Side-chain replacements in a minibinder against an archaeal SUI1 homolog

The target is the protein translation factor SUI1 homolog from Archaea.

Target sequence: MEICPKCGLPQQACVCEQIVKSSQKIKVTTDKKRYGKIVTVVTGFESGIDIKKISKALKNELACGGTFKENMIELQGDHRKKIKELLVKLGFDEESISE

Starting minibinder sequence: SDKMGAKVIRKMYRIGDKEVRIIRELKREFGSKSPEIQRMLDRHFDLVMLELEILRKKALRRVKSEEVRKRLIKAYYDNQDKLAKAIND

Predicted structure:
Amino acid sequence: MEICPKCGLPQQACVCEQIVKSSQKIKVTTDKKRYGKIVTVVTGFESGIDIKKISKALKNELACGGTFKENMIELQGDHRKKIKELLVKLGFDEESISE
Amino acid sequence: SDKMGAKVIRKMYRIGDKEVRIIRELKREFGSKSPEIQRMLDRHFDLVMLELEILRKKALRRVKSEEVRKRLIKAYYDNQDKLAKAIND
């Protein structure tokens, strides 16, 4: 039996990740880099989010490069049209995502 | 918007249905006779209701339709009743 260290419940009953995702205020923007390159910047992740996992999933779905830091993901290219849908598929609340 | 509110309502009912199944699985695996197991089920209930409250409150800030607002409130209490019944069965 695997126990969640945060709430003390068995993992099958743990909703910690869902609670954290539901309370996020995620912002999606674009930024222009040198030589006209565009990146999509996703910010506002609070502690309790496995940002490495989210970054990997986004890169895989978008077939693009990118980096991440503690509370920010940067993806190569302009992905504004797709990014909200992908974040919702990853369990984030649509209300929590702004552009 | 009313469209976003309807999506939240559907999500709230999906969460409730899933968590009723989880409660039943916990009872099947661990029983329901001991105070320790009852405390576990109560904590699960509290956390699920916290998730639903967050979703409801955020949706109510943006939804203006009285009908959709009533449905958001109903979804919260429908789930509360469902989960409580599952615990007490």

All structures and binding outcomes here are computational predictions, and none has been measured.

The first design, Leu26→Phe, seems to diminish predicted affinity sharply. In the starting binder, Leu26 sits on the first helix and rests against the target's Gln12 and Ala13. With phenylalanine there, the model cannot place the binder with confidence. Both side chains are hydrophobic, so shape is the likely problem: a broad, rigid ring may not fit where leucine does. The starting sequence remains the template, the design on which the next replacement is made.

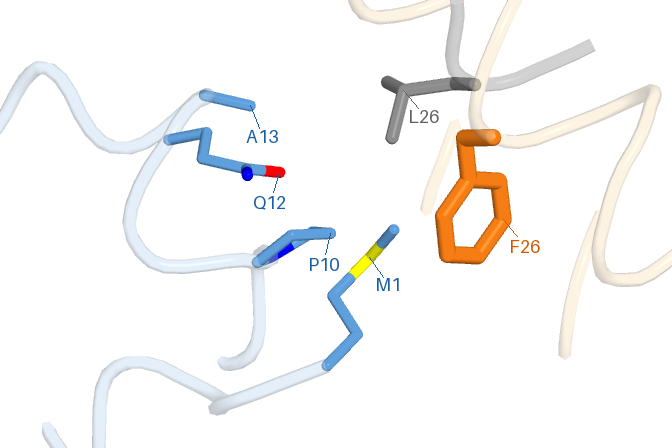
Leu26→Phe near target Met1, Pro10, Gln12 and Ala13, with the old side chain in gray, the new one in orange and target residues in blue. Throughout, dashed lines are the polar contacts of just the one model drawn; the description keeps to bonds found in a majority of the models.

The predicted outcome of Leu47→Glu is a much less stable complex. Leu47, on the binder's second helix, lies against the target's Cys7 and Ile19, and the glutamate variant has no reliable docked structure. Burying a carboxylate against nonpolar groups strips away its water without supplying a partner for its charge, which probably accounts for the loss. The template keeps leucine.

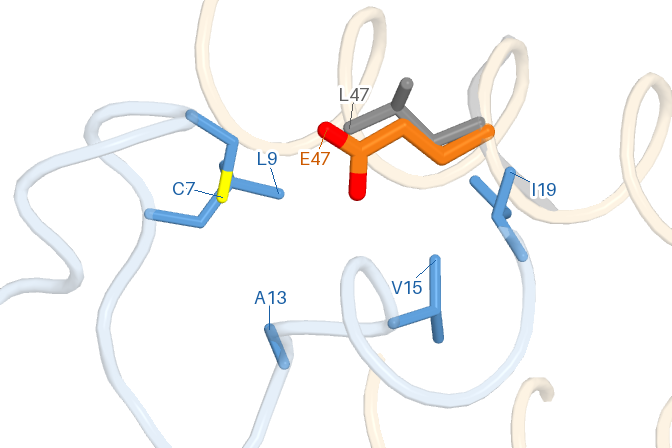
Leu47→Glu, laid onto the earlier design's pose, with target Cys7, Leu9, Ala13, Val15 and Ile19.

The computed binding call for Lys18→Tyr is essentially no change. Neither residue at this first-helix position makes a lasting contact with the target, so the new ring has little to act on. Elsewhere, binder Leu55 loses its packing against target Asp93, at no evident cost. The replacement is not carried forward.

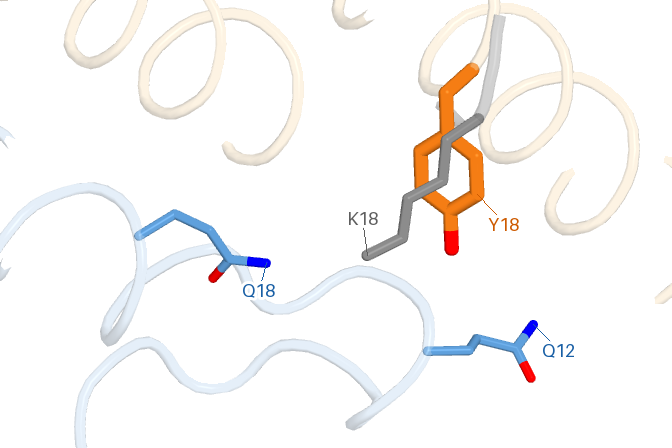
Lys18→Tyr with target Gln12 and Gln18.

Swapped into the template, Lys7→Met is predicted to impair binding. Lys7, on the binder's first helix, forms a salt bridge with target Glu94. Methionine is similarly long and flexible but uncharged, and with it the binder's placement becomes uncertain. The comparison suggests that the positive charge is what counts here, and lysine stays.

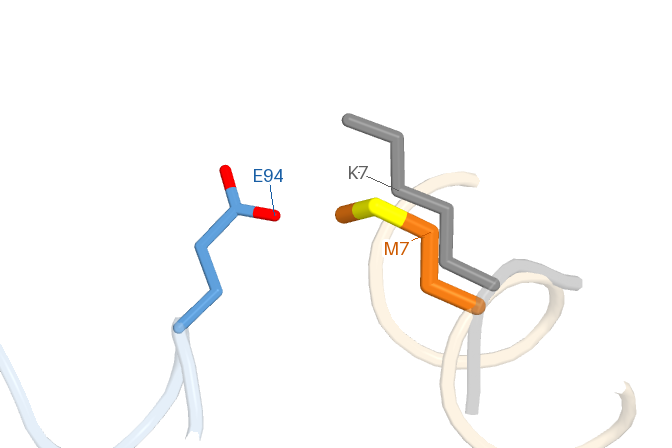
Lys7→Met, laid onto the earlier design's pose, with target Glu94.

From what the model says, Met40→Arg likely diminishes binding by a wide margin. Met40, on the binder's second helix, packs against target Pro10, whose ring offers a small nonpolar surface. Arginine brings a bulky, strongly hydrated charged group to that spot, a plausible mismatch, although the modelled complex is too uncertain to show where it goes. Methionine is retained.

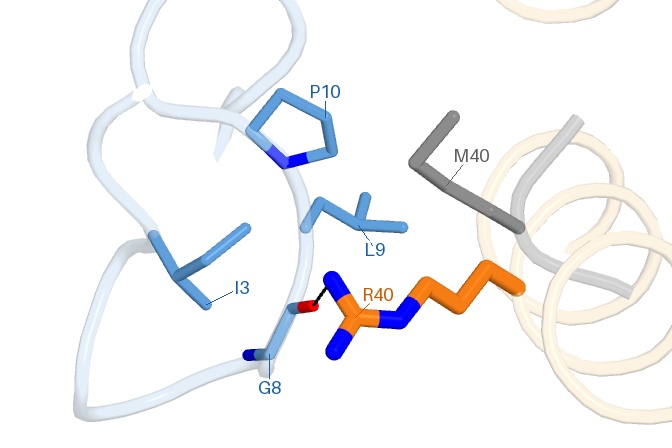
Met40→Arg with target Ile3, Gly8, Leu9 and Pro10.

As a variant of the template, His44→Tyr is expected to be a weaker binder. His44, a turn further along the binder's second helix, both packs against target Ala13 and hydrogen bonds to its backbone. The tyrosine design yields no dependable binding arrangement. Tyrosine is also aromatic, but its polar group lies farther from the main chain, so it probably cannot reproduce that bond in the same space. The template is unchanged.

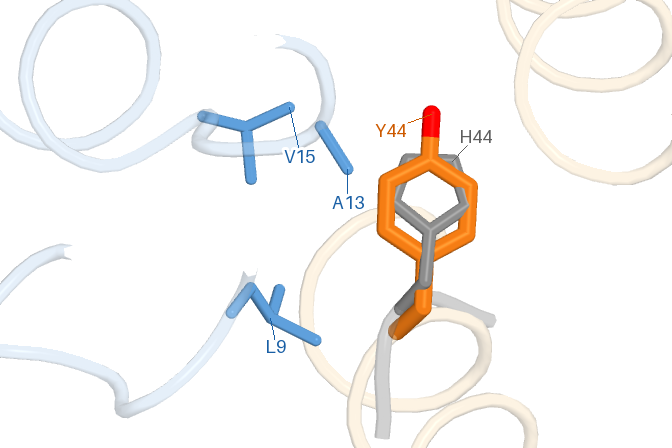
His44→Tyr with target Leu9, Ala13 and Val15.

Glu51→Trp seems to enhance predicted affinity greatly. Glu51, on the binder's second helix, only grazes the target's helical residues Val15, Gln18, Ile19 and Ser22. Tryptophan settles against Val15, Gln18 and Ile19 and hydrogen bonds to Ser22. Its indole appears well suited to this patch, pairing a wide nonpolar face with an NH that can donate to a hydroxyl. Nearby, binder Lys58 gives up a salt bridge with target Asp93 and gains a hydrogen bond to the backbone of target Gln24. This design becomes the template.

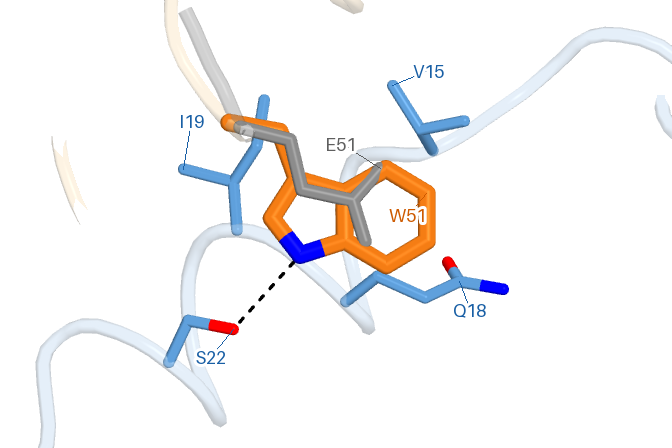
Glu51→Trp with target Val15, Gln18, Ile19 and Ser22.

The modelled outcome of Leu55→Phe is a complex about as stable as before. In the current template, Leu55 on the second helix merely brushes target Ser22, Asp93 and Glu95. Phenylalanine reaches far enough to pack against Asp93. Binder Lys11 also gains a salt bridge with target Glu95, and binder Ile54 meets target Ile19. These additions bring no clear benefit, perhaps because a nonpolar ring offers little to acidic neighbours. Leucine stays for the next design.

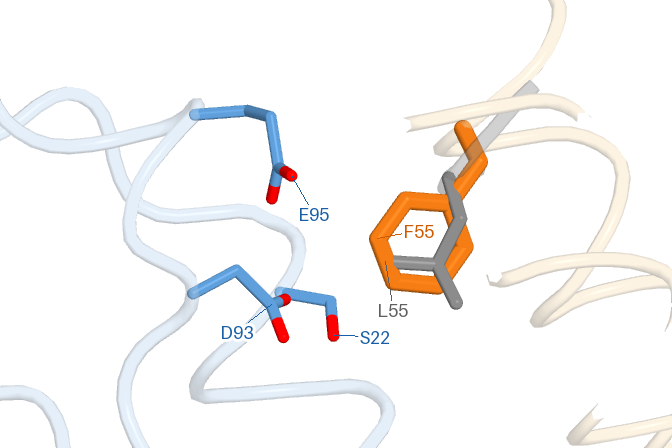
Leu55→Phe with target Ser22, Asp93 and Glu95.

For Trp51→Tyr, the predicted binding call is a loss. Tyrosine packs against target Gln18 and Ser22 and hydrogen bonds to target Asp93, but it gives up tryptophan's packing on Val15 and Ile19 and the hydrogen bond to Ser22. The smaller ring leaves the most hydrophobic part of the patch less well covered, and the new polar contact apparently does not compensate. The template keeps Trp51.

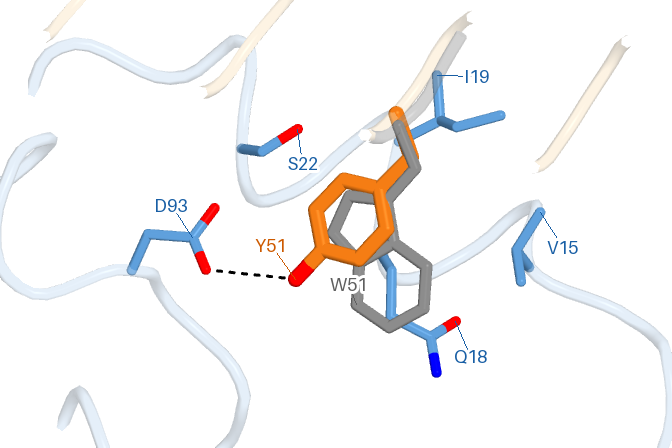
Trp51→Tyr with target Val15, Gln18, Ile19, Ser22 and Asp93.

Introduced into the template, Leu55→Arg boosts predicted binding. Where leucine scarcely reached the target, arginine packs against Asp93 and forms salt bridges with Asp93 and Glu95. A long, positively charged side chain complements these carboxylates in a way that neither leucine nor phenylalanine can.

The surroundings adjust too. Binder Met4 now packs against target Glu94, while binder Lys58 packs against target Glu95 and hydrogen bonds to the backbone of target Ser23. Binder Lys11 loses a salt bridge with Asp93. The new template carries Glu51→Trp + Leu55→Arg.

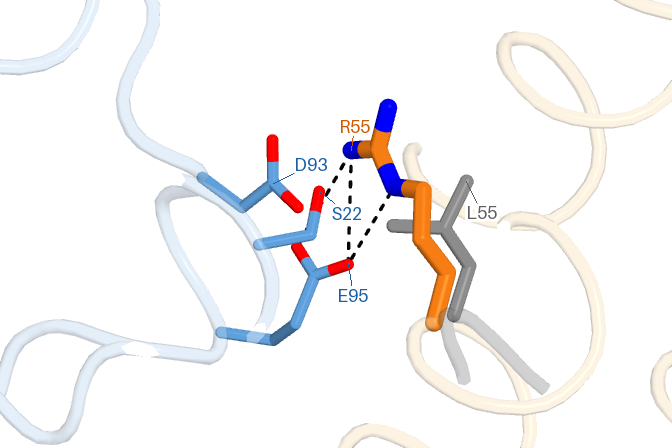
Leu55→Arg with target Ser22, Asp93 and Glu95.

According to the model, Arg55→Ala likely weakens binding. Alanine is too short to maintain contact with the target, so the links from this position to Asp93 and Glu95 disappear. Binder Lys58 also loses its hydrogen bonds to the target backbone at Ser23 and Gln24 and its packing on Ser96. Binder Lys11 and Lys58 both pair with Asp93 instead, but this does not appear to make up the difference. Arginine is kept.

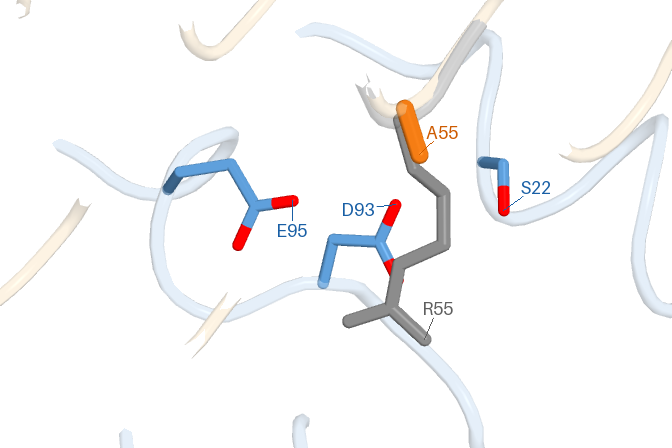
Arg55→Ala with target Ser22, Asp93 and Glu95.

Compared with the template, Arg55→Asn is predicted to be a weaker binder. Asparagine is polar but short and neutral, and it only skims target Ser22, Asp93 and Glu95. Again the binder's lysines step in, Lys11 pairing with Asp93 and Lys58 with Asp93 and Glu95. Meanwhile, binder Met4, Leu26 and Lys58 lose contacts with target Glu94, Gln12 and the Ser23 backbone, respectively. Polarity alone seems a poor substitute for reach and charge, and Arg55 remains.

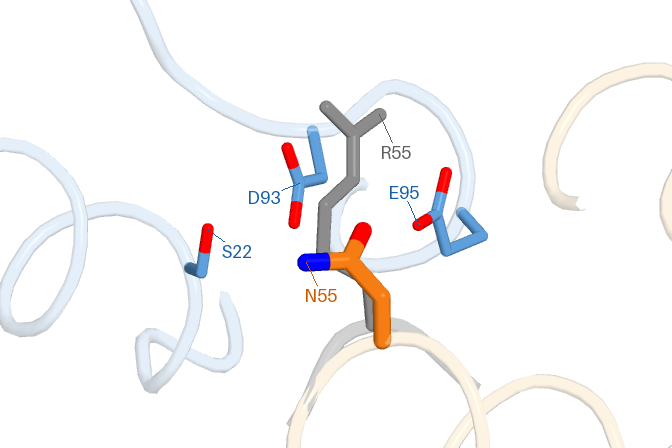
Arg55→Asn with target Ser22, Asp93 and Glu95.

Leu26→Asn appears to lower affinity in the prediction. The template's leucine packs against target Gln12, whereas asparagine makes only glancing contact with target Ala13. Binder His44 also loses its hydrogen bond to the Ala13 backbone. A shorter, polar side chain probably supplies too little nonpolar surface for this spot, and the replacement is dropped.

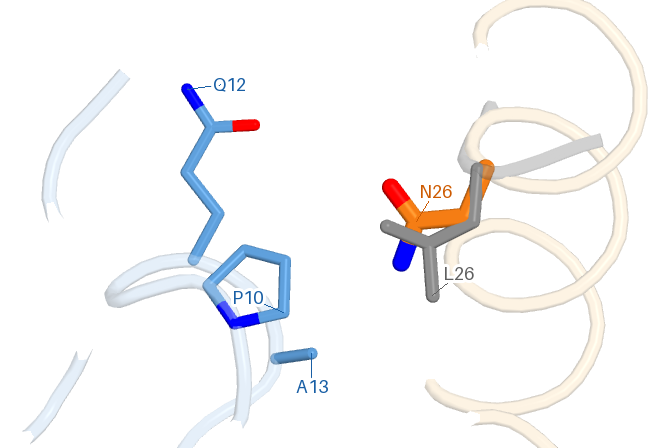
Leu26→Asn with target Pro10, Gln12 and Ala13.

The computed outcome of Leu26→Met is a complex of roughly unchanged stability. Methionine trades leucine's packing on target Gln12 for light contact with target Leu9, Pro10 and Ala13. The His44 hydrogen bond disappears here too, so its loss alone is unlikely to explain the asparagine result, and the contacts do not clearly separate the two variants. Taken with phenylalanine, they suggest a preference for a medium-sized, nonaromatic hydrophobic residue. The template keeps leucine.

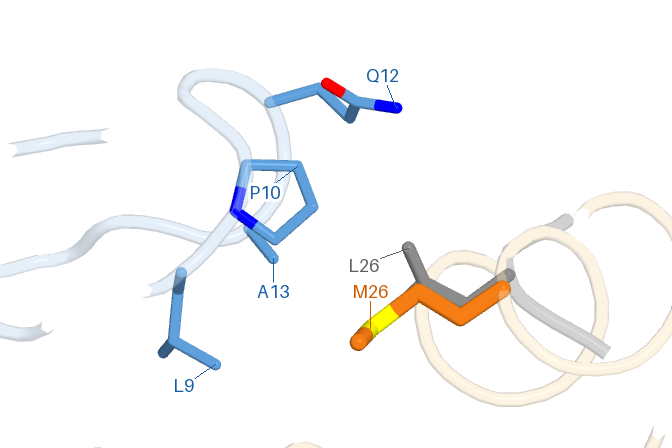
Leu26→Met with target Leu9, Pro10, Gln12 and Ala13.

The model's binding call for Arg43→Lys is no appreciable change. Arg43, on the binder's second helix, hydrogen bonds to the backbone of target Cys7. Lysine preserves that bond and also packs against Cys7. Either long, basic side chain can donate to a backbone carbonyl, which may be all this position requires. With no advantage to the swap, arginine stays.

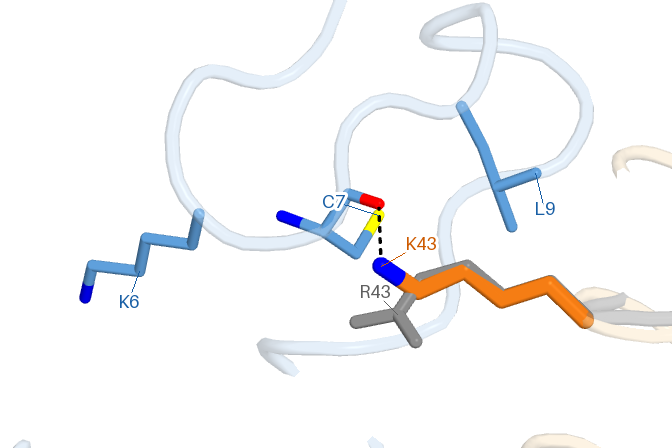
Arg43→Lys with target Lys6, Cys7 and Leu9.

Placed in the template, Arg55→Lys leaves predicted binding much as it was. Lysine keeps the salt bridges with target Asp93 and Glu95, though it lacks arginine's packing against Asp93. Read alongside the other replacements here, this points to a positive charge on a long side chain as the useful feature, with the packing secondary. The template retains Arg55.

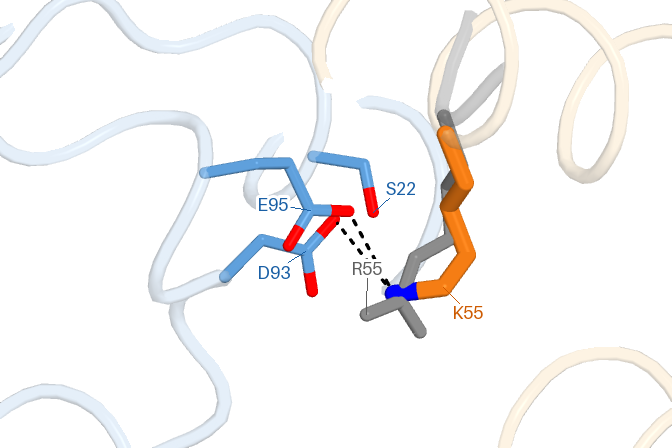
Arg55→Lys with target Ser22, Asp93 and Glu95.

Going by the model, Met4→Arg likely reduces binding. Met4, near the start of the binder's first helix, packs against target Glu94 and Glu95. Arginine forms a salt bridge with Glu95, as does binder Arg62, but the new charge also lies close to the target's positively charged Lys84. Binder Arg55 loses its own bridge to Glu95, and binder Lys58 loses the Ser23 backbone bond and its packing on target Ser96. Repulsion and competition for the same carboxylate may outweigh the new pairings. Methionine stays.

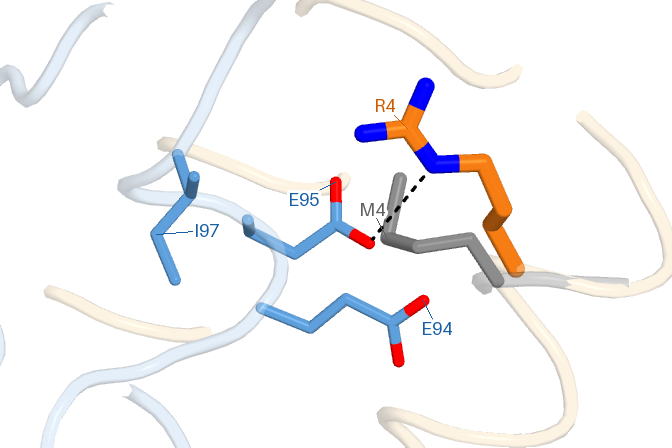
Met4→Arg with target Glu94, Glu95 and Ile97.

The best design overall is Glu51→Trp + Leu55→Arg, which has a confidently modelled interface and is predicted to bind far better than the starting sequence.

Final minibinder sequence: SDKMGAKVIRKMYRIGDKEVRIIRELKREFGSKSPEIQRMLDRHFDLVMLWLEIRRKKALRRVKSEEVRKRLIKAYYDNQDKLAKAIND

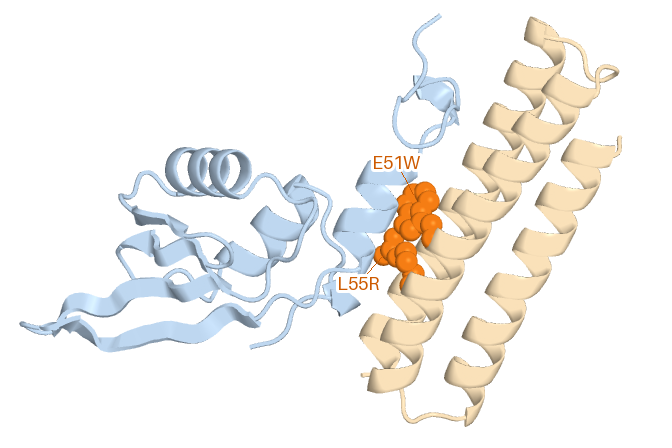
The whole final complex, with the target in pale blue, the binder in pale orange and the side chains that differ from the start as orange spheres.

For this target, the predictions favor well-fitted nonpolar side chains against its N-terminal region. Binder position 51 does best with tryptophan, covering target Val15, Gln18 and Ile19 and bonding to Ser22. Beside it, binder Leu47 packs against target Cys7 and Ile19, and binder Met40 against target Pro10. Position 26 suits leucine or methionine. The target's backbone supplies polar anchors, at Ala13 for binder His44 and at Cys7 for arginine or lysine at position 43.

Against the target's acidic Asp93, Glu94 and Glu95, the predictions favor well-placed positive charges: lysine at binder position 7, and arginine or lysine at 55. Binder Lys58 and Arg62 add hydrogen bonds to the target backbone in the final model, though neither was varied.

The choices to avoid, on these predictions, are glutamate at binder position 47, arginine at 40, phenylalanine or asparagine at 26, tyrosine in place of His44 or Trp51, and uncharged residues at 7 or 55. Extra positive charge is not automatically helpful either, since position 4, near target Lys84, does better with methionine than with arginine.